The target is a cytoplasmic chaperone of the TorD family, from Actinomycetaceae: MLDFQDIDAFAAAFTVLGRLHVQPADQQTRAQVCSMLDEWPLSPSVSEHTATGLELLRESALAEESDSDVVTDYDTLYGISAGAKVPPFESVHRGEDRLVFDKQTLEVRSAYAELGLQAPRYNAEPDDHVGLELDFLGRCLDARLNGNAQAFDAAVTFTRDHVEQWAPAMLEAAFEQATTSWLKGVIALSRGAVDSWIGALNADA

The starting binder is a nanobody, numbered sequentially along its chain: QVQLQESGGGLVQPGGSLRLSCAASGSIFRYFISGWYRQPPGKQREWVATIFSGSRTVYADSVKGRFAISRDNAKNTVYLQMNDLKPEDTAVYYCNALIGLQESWGQGTQVTVSS

Structure prediction before any mutation:
Amino acid sequence: MLDFQDIDAFAAAFTVLGRLHVQPADQQTRAQVCSMLDEWPLSPSVSEHTATGLELLRESALAEESDSDVVTDYDTLYGISAGAKVPPFESVHRGEDRLVFDKQTLEVRSAYAELGLQAPRYNAEPDDHVGLELDFLGRCLDARLNGNAQAFDAAVTFTRDHVEQWAPAMLEAAFEQATTSWLKGVIALSRGAVDSWIGALNADA
Amino acid sequence: QVQLQESGGGLVQPGGSLRLSCAASGSIFRYFISGWYRQPPGKQREWVATIFSGSRTVYADSVKGRFAISRDNAKNTVYLQMNDLKPEDTAVYYCNALIGLQESWGQGTQVTVSS
């Protein structure tokens, strides 16, 4: 059974990682994240992806990777324009049916609205961005820490219906395509967080 | 929309203490991620401390052991206790709040550490 400390750890990890997927990180953001690595809330002993991610982020700091390299890698990987190496939207990865695309996007939007939240570029971008889905988990777990047990059930349902259906595969593909230690590290940490979370939910079942 | 207001800044001698407050109002999750940043004269803004929605706190190396961030959820207020202040701590201090991916910032409060 997940206790308060487990929920707190996942909430912190998902919130940090969700933010890092929705836009390229500048030097100040990267330094902030790198200052957290010795206190990263999820154990590298639980997931080799977490261990790999922590190592890569430390390598990024030691190599002093530039904002230009990180932005170029991010833009190539996730794409500002058509031709992303790995599009970061659930509907692209699951979409063999037009109705399923619309349904999944609306389900994510509805889940956000139930917590009083809205995506930062509402109506301008799809709500099913991998960073937004991770952020939603973080927000559910935050609400659970505040005593809202229904928010935990929402996180579990959202994981089963959305995150686990595409995010591990998307993150694996993204890891192979990213070129900076920074972005590979973020992706690996995200895979570690998602796998550890899913594993914890499966152990409770 | 979340609105943030810092208070508690002022003039203090080296070695002194101040407590900054960041009161949040508007549409708030009670357990939000919040942080303190500072902008020294003539320099870029730099990160100081973060408190996550639960109990976790993290600090920049330059303030570890001297500063403590905390939160009173009943008052929707985040605090920065600053002890053993040094002239290099002189800056405008800003708080922020992260509600999902939306950031809200306060307008800042001046801290001056001088003899």

All structures and outcomes here are computed predictions, and none has been tested in the lab.

Is Phe29Ser affinity-enhancing, affinity-reducing or neutral? It is predicted to be strongly affinity-reducing. Phe29, in the binder's CDR1 loop, rests against target Leu117, and the mutant has no reliable binding pose. Small, polar serine probably cannot replace that hydrophobic contact.

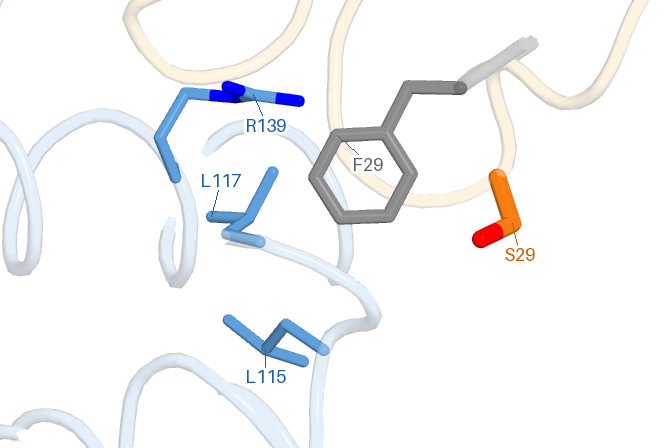
Phe29Ser laid onto the earlier pose, with the old side chain gray, the new one orange, and target Leu115, Leu117 and Arg139 blue. Throughout, dashed lines are the polar contacts of just the one model drawn; the text counts only contacts that most of the models share.

Does Ser53Ala improve binding, or is it a liability? It's a major predicted liability. Ser53, in CDR2, hydrogen-bonds to target Asp142. Alanine lacks the hydroxyl for that bond, which may be why no convincing complex emerges.

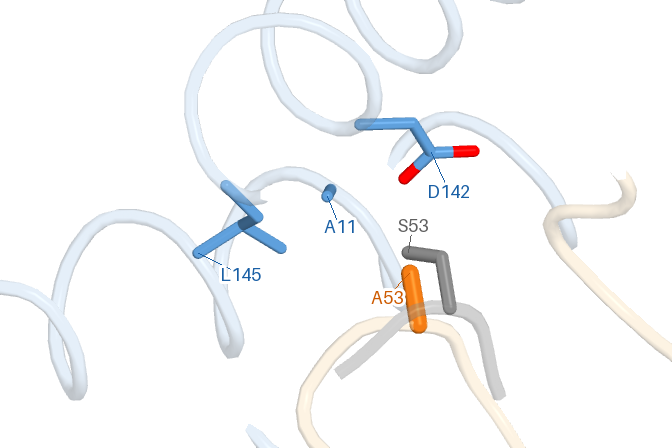
Ser53Ala laid onto the earlier pose, near target Ala11, Asp142 and Leu145.

Weaker or stronger: the binder with Phe29Ile, Arg56Ala and Leu101Ile? Far weaker, by prediction, with its placement uncertain. Alanine cannot keep Arg56's salt bridge to target Asp8. The isoleucines reshape Phe29, beside target Leu117, and CDR3's Leu101, which nestles among target Arg19, Val22, Pro120, Leu132 and Asp135. Any of these could contribute.

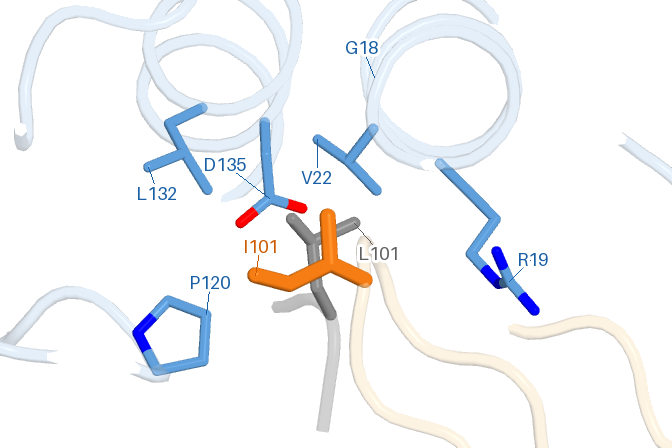
Leu101Ile among target Arg19, Val22, Pro120, Leu132 and Asp135.

Does the nanobody bind better with Ser55Phe? No, modelled binding is much worse. Ser55, in CDR2, only grazes target Asp8, and the mutant finds no dependable pose. A bulky, nonpolar ring may be hard to accommodate beside that acidic side chain.

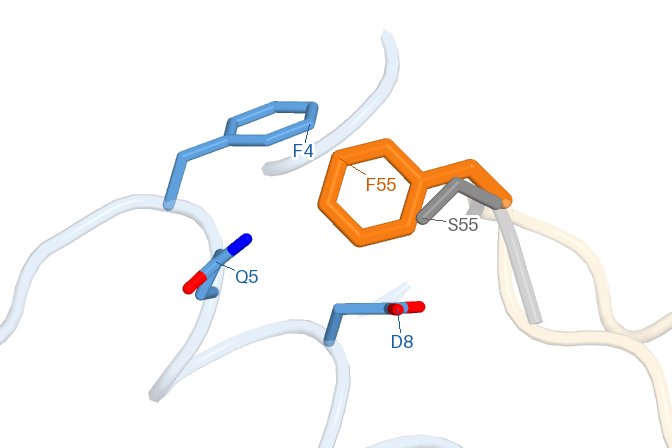
Ser55Phe near target Phe4, Gln5 and Asp8.

Does Ser53Asn raise affinity, lower it or leave it alone? It lowers predicted affinity sharply. Asparagine could in principle inherit serine's hydrogen bond to target Asp142, yet the complex becomes uncertain. Taken with the alanine mutant, this suggests the position needs both small size and a hydroxyl.

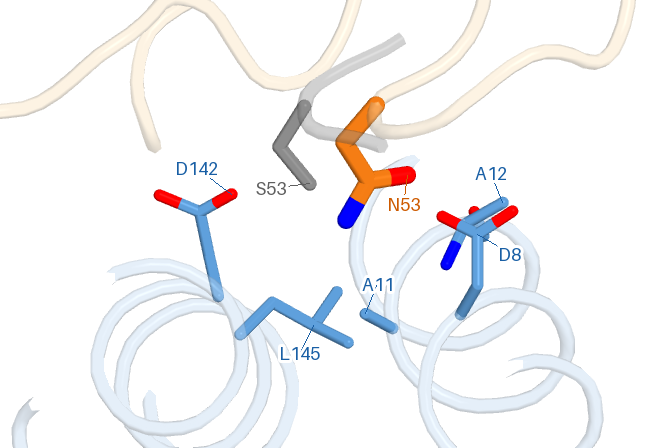
Ser53Asn near target Asp8, Asp142 and Leu145.

Is Arg30Asp a help or a liability? It improves predicted binding. Arg30, in CDR1, merely brushes target Asn146, Asp30 makes no lasting contact, and binder Leu101 loses touch with target Arg19 and Val22. The contacts don't explain the gain, but this becomes the best design so far.

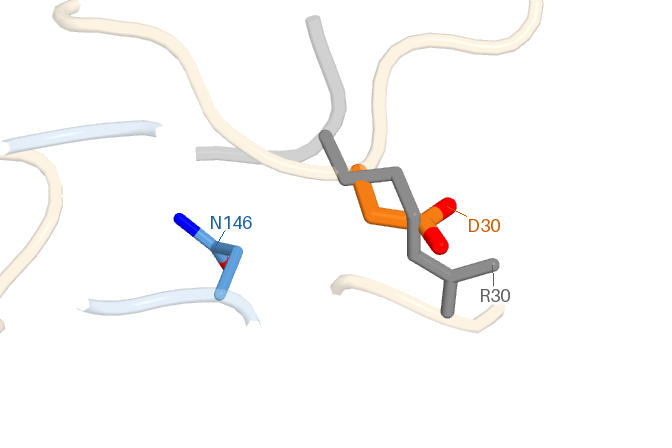
Arg30Asp beside target Asn146.

Weaker or stronger: the binder with Ser53Asn, Gly54Leu and Val58Met? Much weaker in the model, with no trustworthy pose. In CDR2, leucine adds bulk where Gly54 skims target Asp8 and Leu145, and methionine lengthens the side chain that meets target Met36. Ser53Asn, which replaces the hydroxyl bonded to target Asp142, was already damaging alone, so the other mutations cannot be judged.

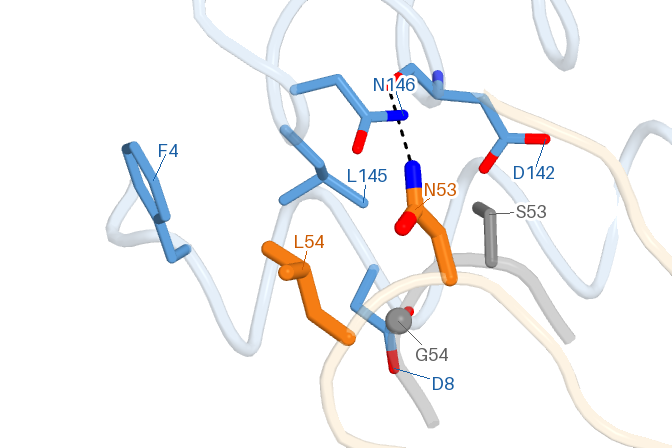
Ser53Asn and Gly54Leu near target Phe4, Asp8, Asp142, Leu145 and Asn146.

Does the nanobody bind better with Gly100Phe? Yes, far better, the prediction says. Gly100, in CDR3, hardly reaches target Leu117 and Arg139. Phenylalanine settles among target Tyr112, Leu117, Gln118, Ala119, Leu132, Asp135, Phe136 and Arg139, apparently filling a largely hydrophobic pocket that glycine left empty. Its binder neighbor Leu101 also regains target Arg19 and Val22. Phe100 joins Asp30 in the best design so far.

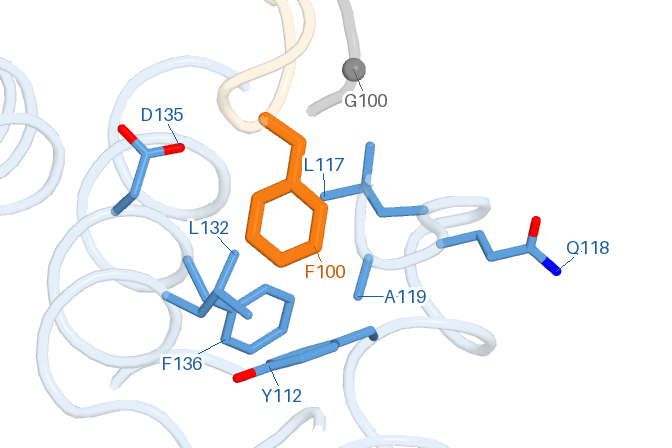
Gly100Phe, with the old binder laid onto the new pose, among target Tyr112, Leu117, Leu132 and Phe136.

How should Ile33Leu be classed: affinity-enhancing, affinity-reducing or neutral? It is about neutral in the model. Both side chains lie against target Thr15, so this CDR1 position seems indifferent to where the chain branches. Ile33 stays.

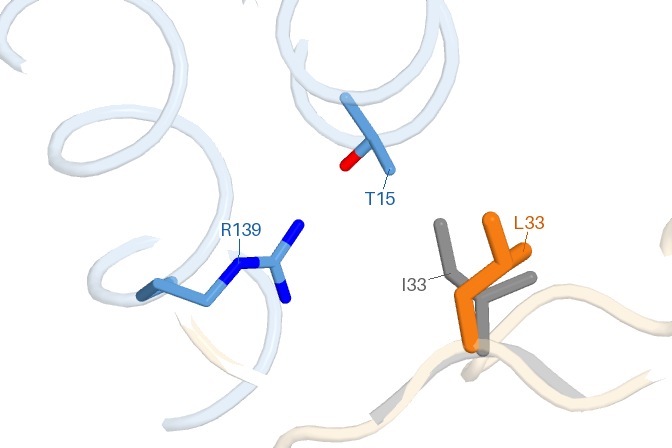
Ile33Leu near target Thr15 and Arg139.

Do Tyr31Ser, Thr50Ser and Phe52Val together improve binding, or are they a liability? They're a predicted liability. Ser31 gives up tyrosine's contact with target Ala143 and the backbone hydrogen bond to target Arg139, while Ser50 loses threonine's bond to target Gln32. Val52 keeps target Ala12 and picks up Met36, but no longer covers Thr15 and Val16. Smaller side chains probably fit this surface more loosely, though none can be singled out.

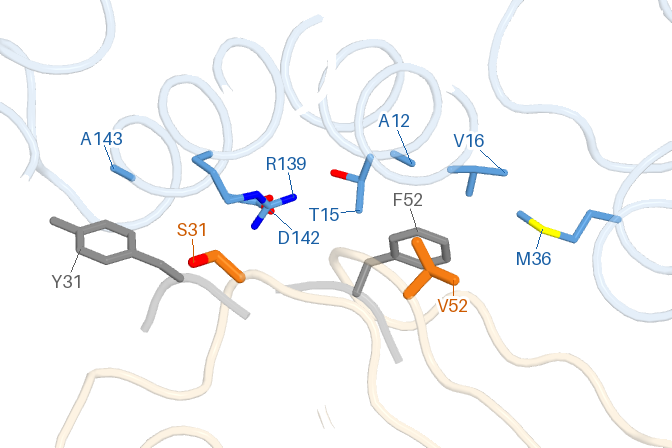
Phe52Val and Tyr31Ser, with target Ala12, Thr15, Val16, Met36, Arg139 and Ala143.

Weaker or stronger: the binder with Asp30Glu, Phe32Gly and Gln102Glu? Stronger, as computed. Where Asp30 only skirted target Asn146, Glu30 makes a backbone-to-backbone hydrogen bond with target Ala143. Gly32 sheds a ring that had no consistent partner and lightly meets target Arg139 and Asp142, while Glu102 eases away from target Pro120.

New hydrogen bonds also link binder Phe29's backbone to target Asn146, and binder Ser55 to target Asp8. CDR1 may be sitting more snugly, but no single mutation can take the credit. All three carry forward.

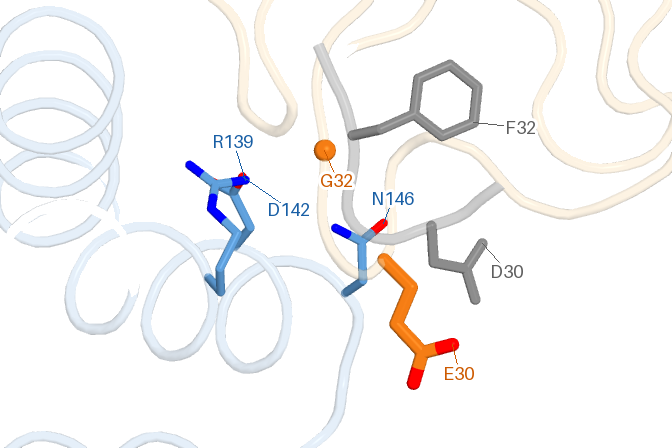
Asp30Glu and Phe32Gly near target Arg139, Asp142 and Asn146.

Does the nanobody bind better with Leu101Ile alone? No, it is expected to bind worse. Isoleucine touches the same target residues as leucine: Arg19, Val22, Leu132 and Asp135. Farther away, CDR1 trades hydrogen bonds and binder Tyr31 loses target Leu115. Branching nearer the backbone may nudge the whole binder, though the local contacts don't explain the drop. Leu101 stays.

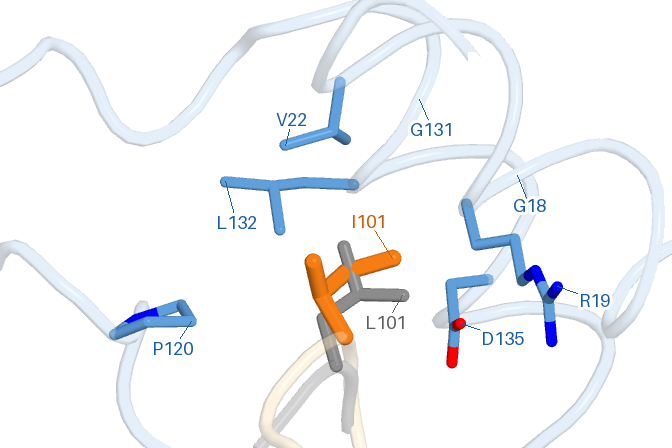
Leu101Ile among target Arg19, Val22, Leu132 and Asp135.

Is Tyr31Ile affinity-enhancing, affinity-reducing or neutral? Affinity-reducing, according to the model. Tyr31 lies against target Leu115, Leu117, Arg139 and Ala143, hydrogen-bonding through its hydroxyl to the Leu115 backbone and through its own backbone to Arg139. Isoleucine only brushes target Arg139 and Asp142. Binder Phe29 takes over some of the vacated surface, but tyrosine's reach and polar tip seem hard to replace.

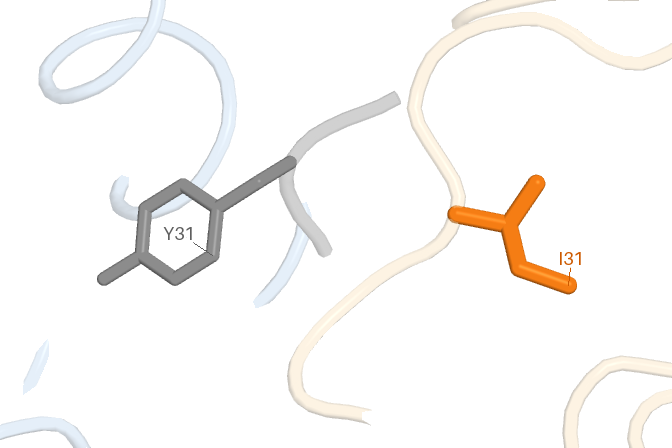
Tyr31Ile, with the old binder laid onto the new pose and no target residue close enough to draw.

Does Phe100Glu improve binding, or is it a liability? It's a severe predicted liability. Glutamate loses the ring's contacts with target Tyr112, Leu132 and Phe136, and makes only glancing ones nearby. Target Arg139 might seem a natural partner, but no salt bridge appears. Burying a charge among hydrophobic residues, close to target Asp135, is probably too costly.

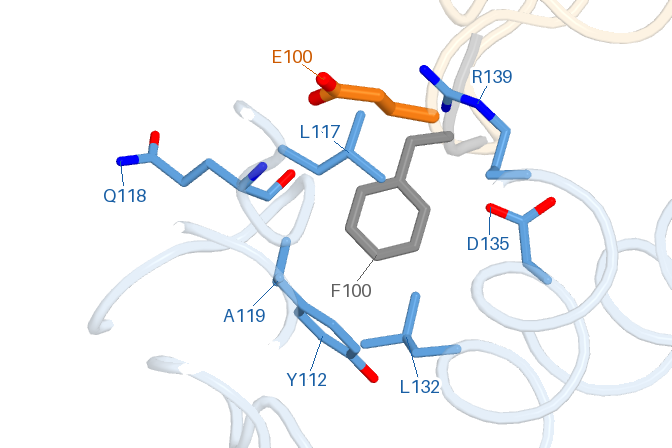
Phe100Glu near target Tyr112, Leu117, Leu132, Asp135 and Arg139.

Weaker or stronger: the binder with Arg56Lys? Far weaker, by prediction. Arg56, in CDR2, forms a salt bridge with target Asp8 and lies along target Ala9 and Pro41. Lysine keeps the charge but pairs with target Glu39 instead, and CDR1's contacts shift too. Arginine's longer reach and flat tip probably matter as well as its charge.

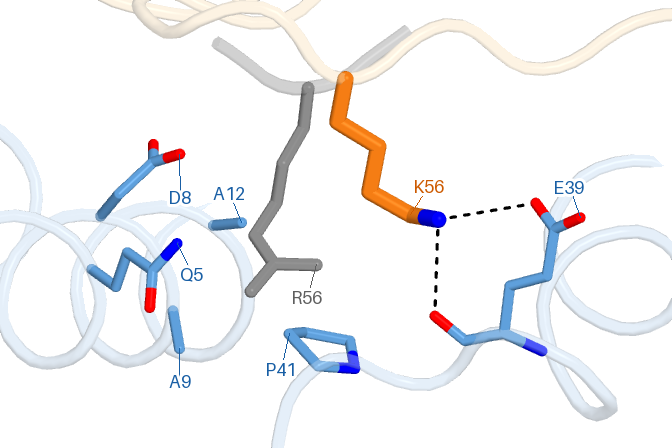
Arg56Lys near target Asp8, Ala9, Glu39 and Pro41.

The best design overall carries Arg30Glu, Phe32Gly, Gly100Phe and Gln102Glu relative to the start. It has a confidently modelled interface and far better predicted binding.

Its sequence is: QVQLQESGGGLVQPGGSLRLSCAASGSIFEYGISGWYRQPPGKQREWVATIFSGSRTVYADSVKGRFAISRDNAKNTVYLQMNDLKPEDTAVYYCNALIFLEESWGQGTQVTVSS

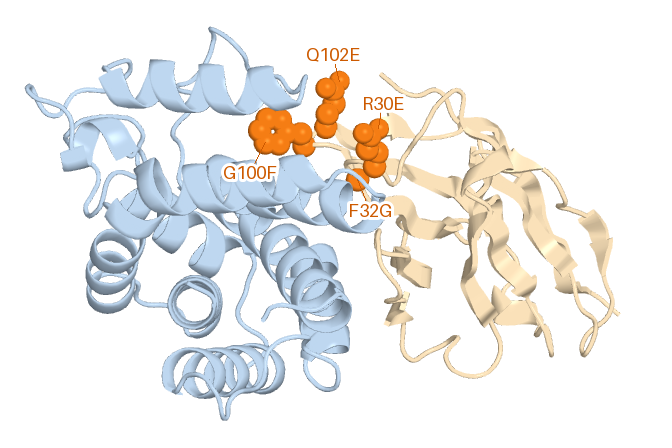
The final complex, with the target pale blue, the binder pale orange and the side chains that differ from the start as orange spheres.

So what does this target want? The predictions favor a large hydrophobic ring at binder position 100, filling the pocket formed by target Tyr112, Leu117, Leu132 and Phe136, with leucine next door at 101. They favor tyrosine at 31 to reach target Leu115, serine at 53 beside target Asp142 and Asn146, and arginine at 56 to pair with target Asp8. An acidic residue at 30 fares better than arginine, while Gly32 and Glu102 are supported only as a package with Glu30. Position 33 accepts isoleucine or leucine, and Phe52 covers target Ala12, Thr15 and Val16, though it was never changed alone.

The predictions argue against serine at 29, a bulky ring at 55, alanine or asparagine at 53, and glycine or glutamate at 100. Even mild-looking swaps, isoleucine for Leu101 or lysine for Arg56, cost predicted affinity, which suggests that this surface is as particular about shape as it is about chemistry.